Mutating a minibinder against an S-protein homolog

The target is an S-protein homolog from Acereae: MMMRKRYTYATFLVILTFLNTFNTQNNFVEALFELERVVVRNALGPRNTMRIHCKSGNVDLGVQYLSDGESFDWKFTIGWRSMFWCQLNWDNDFRNEEIRVFDVDRQDHEFCRPICGWKIKQDGAYCFRDRDTHQGSMKLFHRLYAW

The starting minibinder, which is the first template: MTKEEKENLSLFEIINIVDKSLDLLIKMRDLADDLDDNGYDELYERMSKLFEDFLDAYRNGEVLEKLEEYEKKYEELKKEVEEAEK

Structure prediction before any mutation:
């Protein structure tokens, strides 16, 4: 609770501080590359509408309804303990799942910056992983949660 | 974009370029993934490579001069995808 409130508040203050103190074009450009985005895509298949509700600490991003193929995304500045989780519901709420879509303690900021992408499928939640590890041919998305 | 033109960009123009770059990264990644799901392996590898190259450019702060080039490459490859799906 306190860390999430401070993260959201600190993120807002950090962004405002960057905007207020960075008057040079180069410093502002560097700050822009520190922004992170999470994208969650409904990949459940035709006629599957997903309700998604994402939160961090004291920040509530609100309820969204996604048709198959639609995405919900948001931007934030990474804090020292950033975490977002999402509640996912579909099939008239017979399916009810919860995932952490971003977590600094899981090092997500290192694996998927600047855009952490998720696909929600009937068998799990798939997350983008950075392929630049040079482990050969592999998929861009890996199932991190099975259900 | 030339180095001189980059030095003269307004902050609004820079924000727009960064936003467009993020959107292009999302489009490239999503289309590559769709190609993989549908068994278009050769087009998948080409779009994945394009995505990875532009992602590297983004991470290295190079999108101010590279966005237009990668927009063109994306649209050209997207046309090939559309023709393959006919």
């Amino acid at each position: 609770m306190m860390m999430r409130k401070r993260y959201t508040y600190a993120t807002f203050l950090v962004i405002l501080t960057f905007l207020n103190t960075f008057n040079t074009q180069n410093n502002f450009v560097e700050a822009l590359f520190e922004l992170e985005r999470v994208v969650v895509r409904n990949a459940l298949g035709p006629r599957n509408t997903m309700r998604i509700h994402c939160k961090s600490g004291n920040v509530d991003l609100g309820v969204q309804y996604l048709s198959d193929g639609e995405s919900f995304d948001w931007k934030f500045t990474i804090g020292w303990r950033s975490m977002f989780w999402c509640q996912l519901n579909w099939d008239n709420d017979f399916r009810n799942e919860e995932i952490r879509v971003f977590d600094v303690d899981r090092q997500d900021h290192e694996f998927c910056r600047p855009i952490c992408g998720w696909k929600i499928k009937q068998d799990g939640a798939y997350c983008f992983r950075d392929r630049d590890t040079h482990q050969g041919s592999m998929k861009l998305f890996h199932r991190l949660y099975a259900w | 974009m030339t180095k001189e033109e980059k030095e003269n960009l307004s902050l609004f123009e820079i924000i727009n370029i960064v936003d467009k770059s993020l959107d292009l990264l999302i489009k490239m990644r999503d289309l590559a993934d769709d190609l993989d799901d549908n068994g278009y392996d050769e087009l998948y590898e080409r779009m994945s490579k394009l995505f990875e190259d532009f992602l590297d450019a983004y991470r290295n702060g190079e999108v101010l001069e590279k966005l237009e080039e990668y927009e063109k490459k994306y649209e050209e490859l997207k046309k090939e995808v559309e023709e393959a799906e006919k």

All structures and binding effects here are predictions rather than measurements, and may be mistaken.

1. L9F/E52A gives a large predicted loss in binding. In the template, the binder's loop residue L9 makes a backbone hydrogen bond to target Q25, while E52 on helix 3 lies against target R131 and forms a salt bridge with it. Alanine cannot keep that charge pair, which may contribute, but the candidate has no reliable modelled pose and is dropped.

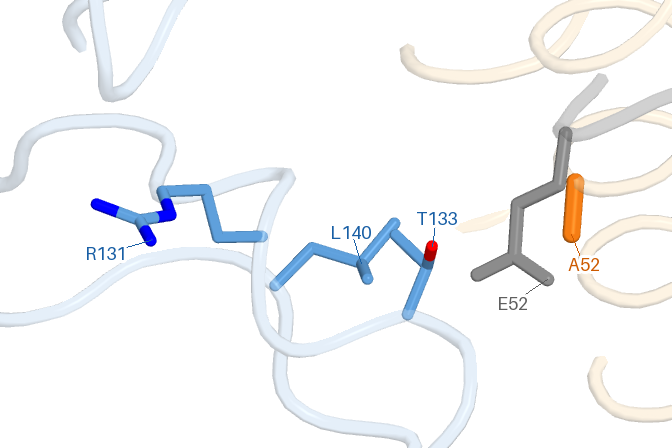
E52A near target R131, T133 and L140, with the old side chain in gray, the new one in orange and the target's residues in blue. Here and below, any dashes link polar atoms that lie close in one sampled model; the text counts only contacts that most of the models share.

2. With I15F/D33E, predicted binding is much weaker. On helix 2 of the template, I15 rests against target F28 and L32, and D33 touches target F141 and pairs with K119. Both mutations keep the chemical class while adding size, so crowding is possible, though the complex is too uncertain to show it. The template stays.

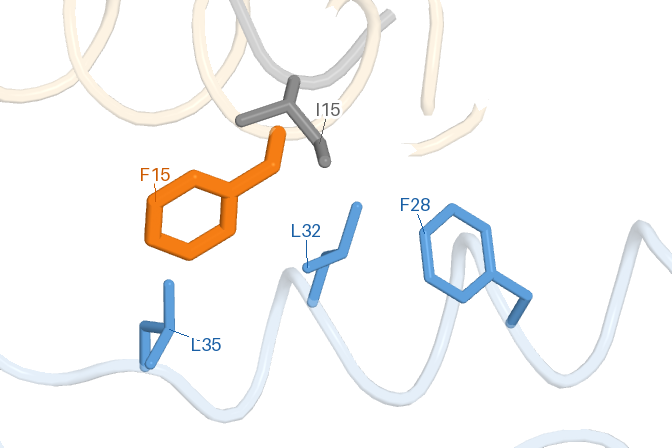
I15F beside target F28, L32 and L35.

3. Y58L/R59Q sharply reduces predicted binding and is set aside. The template's Y58 lies against target F33 and P114, while its R59 hydrogen-bonds to the backbone of target R113 and forms a salt bridge with D130. Giving up the aromatic ring, the positive charge or both could explain why the candidate finds no convincing placement.

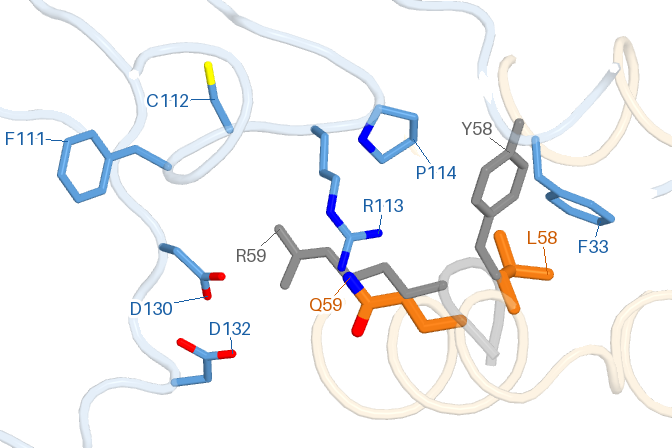
Y58L/R59Q laid onto the template's pose, near target F33, P114, R113 and D130.

4. For D36Y/R59Y, the result is a large predicted loss. Neutral tyrosines cannot reproduce the salt bridges from binder D36 to target K139 and from binder R59 to target D130. Either bridge may matter, but no dependable pose emerges, and the template is retained.

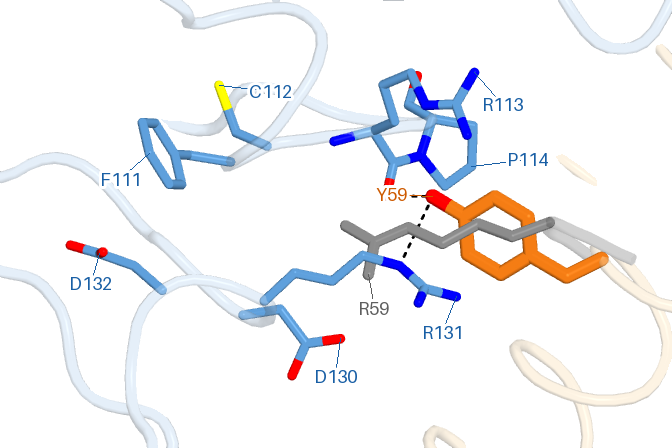
R59Y with target R113, P114, D130 and their neighbours.

5. E45S/R59E makes predicted binding far weaker and is discarded. The template's E45 pairs with target R131 and hydrogen-bonds to S137. Glutamate at binder position 59 might seem to suit the nearby target R113, but it would also face the negative D130. Repulsion there and the missing charge at 45 are plausible causes, although the binding geometry is unresolved.

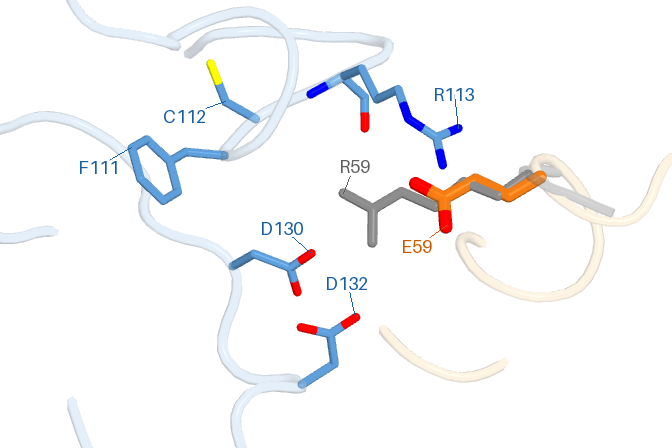
R59E superimposed on the template's pose, near target R113, D130 and D132.

6. Under D19Y/Y44A, predicted binding is greatly reduced. The mutations remove the binder carboxylate that pairs with target K75, along with the ring that rests on target L140 and hydrogen-bonds through its hydroxyl to the M138 backbone. The candidate cannot be placed reliably, and the two effects cannot be separated. Neither mutation is kept.

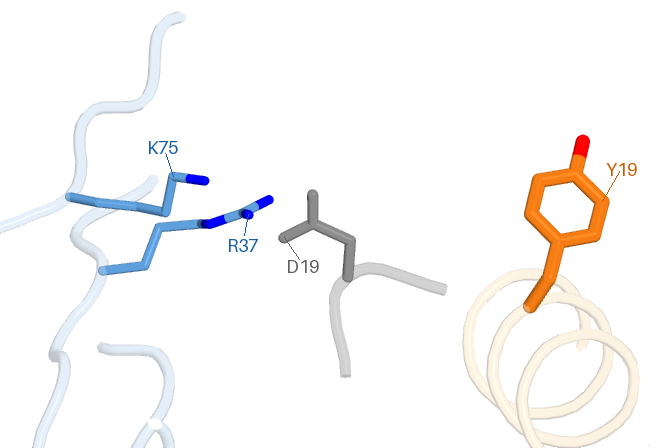
D19Y laid onto the template's pose, beside target R37 and K75.

7. D23Q/D30I brings a large predicted loss, leaving the template as it is. Binder D23 forms a salt bridge with target R37, whereas binder D30 only grazes target R41. That makes the neutral glutamine at 23 the likelier cause, though there is no trustworthy pose to check.

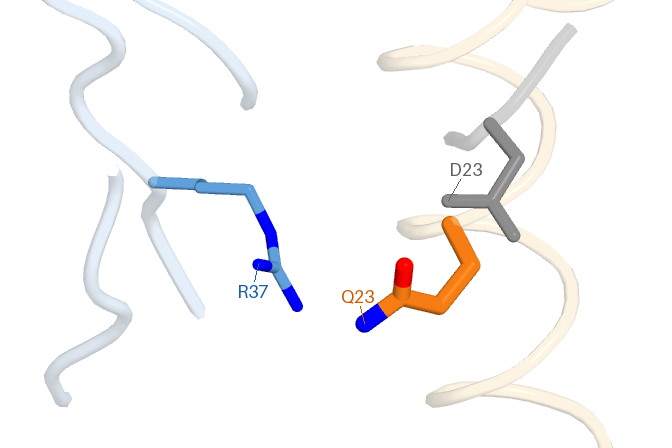
D23Q next to target R37.

8. L22V/E52P is predicted to bind much more weakly and is rejected. The template's L22 reaches target R37, P114 and I115, which the shorter valine may fail to do. Proline at 52 gives up the salt bridge to target R131 and probably distorts helix 3. The modelled complex settles on no clear arrangement.

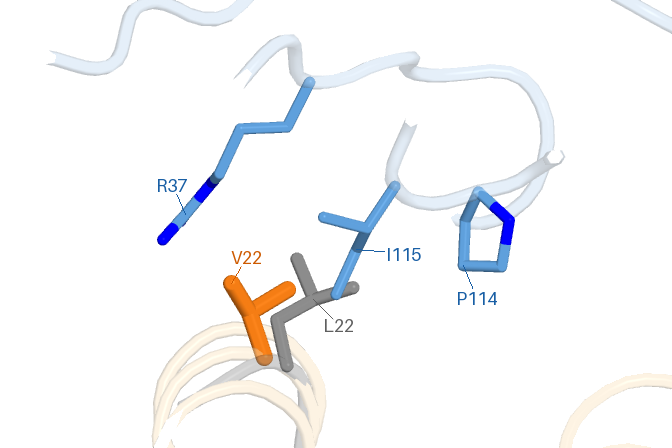
L22V overlaid on the template's pose, with target R37, P114 and I115.

9. R29M/S48A yields a predicted gain and becomes the template. Binder R29 lies against target I115, F128 and F141 and hydrogen-bonds to the I115 backbone, while M29 keeps only the contacts with the phenylalanines. A flexible, uncharged side chain may suit this nonpolar patch because it avoids the cost of partly burying a charge. Binder residue 48 only brushes target R131 and L140 before and after, but alanine favors helices and could share the credit.

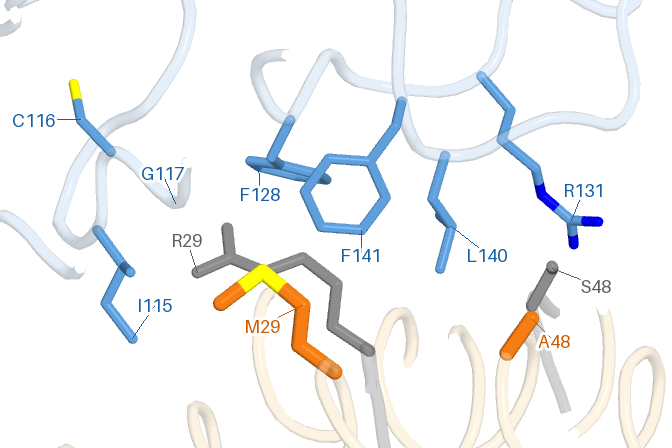
R29M/S48A among target I115, F128, R131, L140 and F141.

10. With D19Q/R59D, the predicted loss is large. In the current template, D19 pairs with target R37 and K75, and R59 still engages target D130 and the R113 backbone. The candidate forfeits these charge pairs, lacks a credible pose and is dropped. Every replacement of R59 so far has fared badly, though always alongside another mutation.

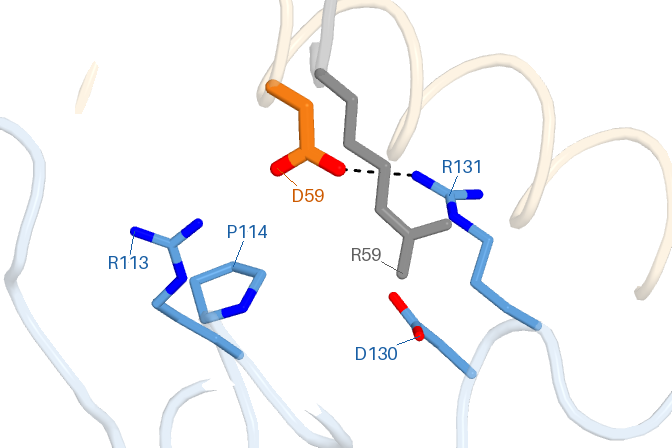
R59D near target R113, P114, D130 and R131.

11. I15M/L22M improves predicted binding, and both mutations are carried forward. Binder M15 keeps the contacts with target F28 and L32 and extends to F12. Binder M22 stays against target R37 and P114 but lets go of I115. Long, unbranched side chains may adapt better to these surfaces, although neither mutation is tested alone.

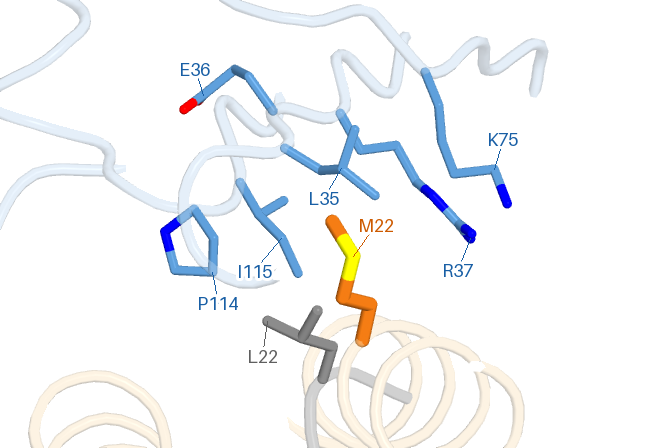
L22M with target L35, R37, P114, I115 and nearby residues.

12. D37Y/E45S weakens predicted binding and is not adopted. The template's D37 and E45 form salt bridges with target K121 and R131, respectively, whereas neither replacement holds a lasting contact. Binder E52 also loses its bridge to R131. Binder M29 gains packing against target I115, apparently too little to offset the lost charge pairs.

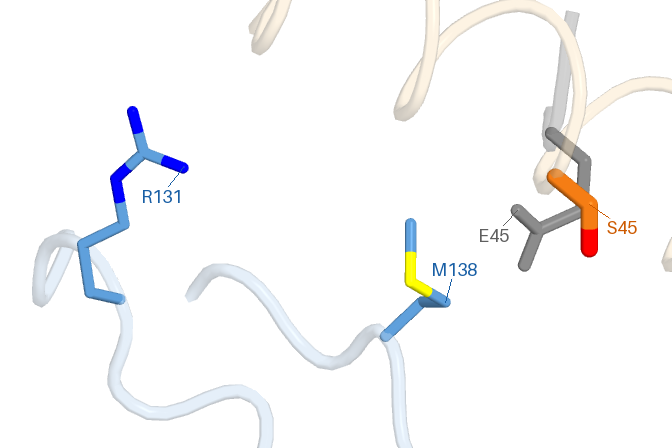
E45S beside target R131 and M138.

13. M15E/D30I produces a predicted gain, making this candidate the template. Binder E15 retains target L32 but loses F12 and F28. Binder position 30 trades a salt bridge with target K119 for packing against R41, whose side chain has a nonpolar stretch that could suit isoleucine. Elsewhere, binder M29 gains target I115, while binder D37 and A48 lose target K121 and L140, respectively. These contacts do not readily explain the gain. The result does suggest that D23Q was the more damaging mutation in candidate 7, although the template differs.

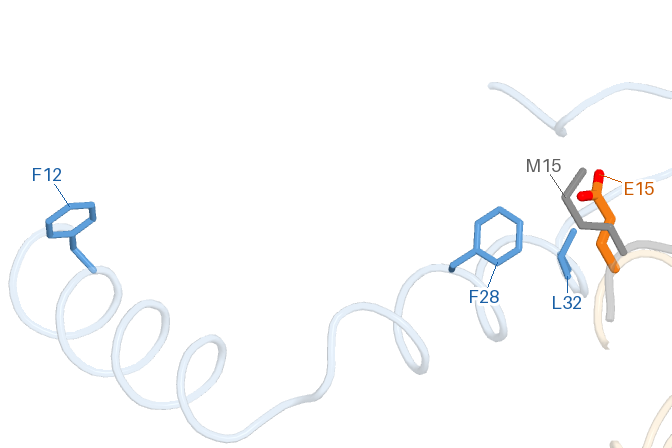
M15E near target F12, F28 and L32.

14. After I14K/G61K, predicted binding is essentially unchanged, so the template stays. Binder I14 sits against target V29, but K14 only skims Q25, V29 and L32. In a binder loop, K61 adds a salt bridge to target E30 and leans on F33, which glycine hardly reaches, and binder A48 regains target L140. The additions may cancel the poorer packing at 14.

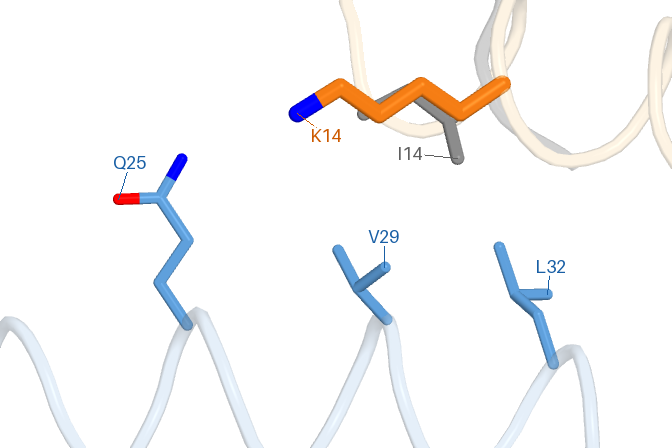
I14K alongside target Q25, V29 and L32.

15. L11P/G61K leaves predicted binding about level and is not carried forward. Binder P11 contacts target Q25 and F28 as leucine does, and K61 again engages target E30 and F33. Target I115 gains binder M22 but loses L25, and binder Y44 picks up packing against target L140. Proline may carry a hidden cost, or the contacts made by K61 may simply be worth little.

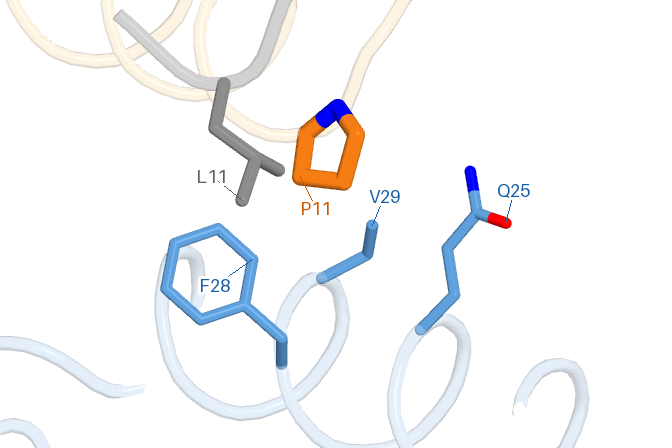
L11P with target Q25, F28 and V29.

16. L9V/M29T reduces predicted binding, and the template is kept. Binder V9 lacks the backbone hydrogen bond to target Q25, and the short, polar T29 keeps target F141 but loses I115 and F128. Binder L11, I14 and E15 also lose target Q25, V29 and L32, respectively, suggesting that this end of helix 2 loosens. New packing of binder M22 on target L35 and binder L25 on target P114 does not appear to compensate.

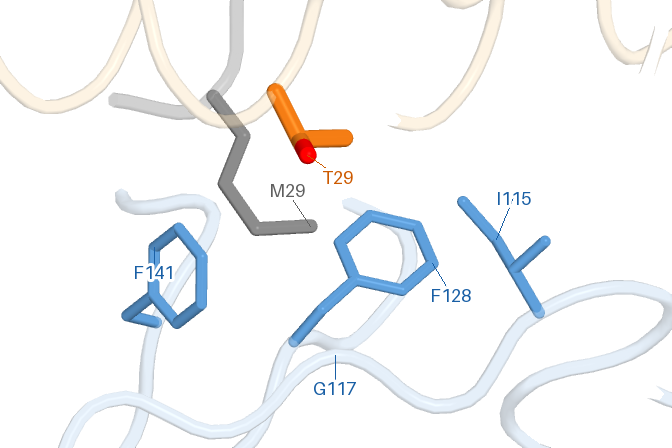
M29T among target I115, G117, F128 and F141.

The best design is candidate 13, whose predicted binding is much stronger than that of the start and whose interface is modelled with confidence. It carries I15E/L22M/R29M/D30I/S48A: MTKEEKENLSLFEIENIVDKSMDLLIKMMILADDLDDNGYDELYERMAKLFEDFLDAYRNGEVLEKLEEYEKKYEELKKEVEEAEK

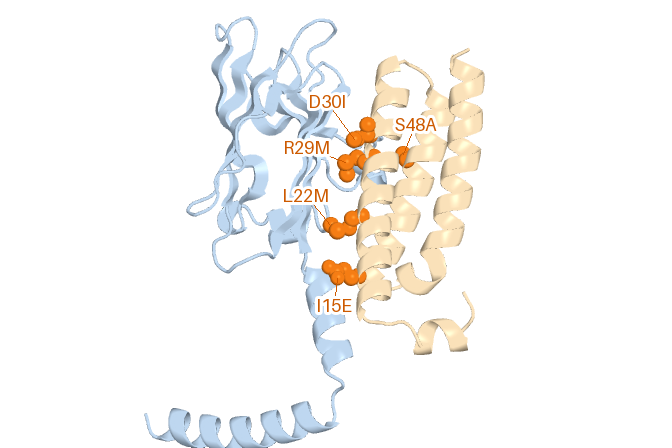
The final complex, with the target in pale blue, the binder in pale orange and the side chains that differ from the start as orange spheres.

For this target, the predictions favor a binder that covers two nonpolar patches. Binder L11, I14, V18, Y58 and V63 meet the target helix bearing F28, V29, L32 and F33. Binder M22, L25, I26, M29, F51 and L55 cover the region around target P114, I115, F128, L140 and F141. Long, flexible, nonpolar side chains are favored at binder positions 22 and 29. Isoleucine at 30 and alanine at 48 accompany predicted gains, as do both methionine and glutamate at 15. Because mutations come in pairs, each single-position preference is an inference.

Around these patches, the predictions favor complementary charges: acidic binder residues at 19, 23, 33, 36, 37, 45 and 52 facing target K75, R37, R41, K119, K139 and R131, and arginine at 59 for target D130 and the R113 backbone. They also favor keeping the binder's Y44 and L9 with their hydrogen bonds. The changes to avoid are those seen in predicted losses, chiefly neutralizing or reversing these charges, shortening 22 or 29, removing the rings at 44 or 58, placing proline at 52, and combining phenylalanine at 15 with glutamate at 33. An added contact does not guarantee a predicted gain, as both candidates with lysine at 61 show.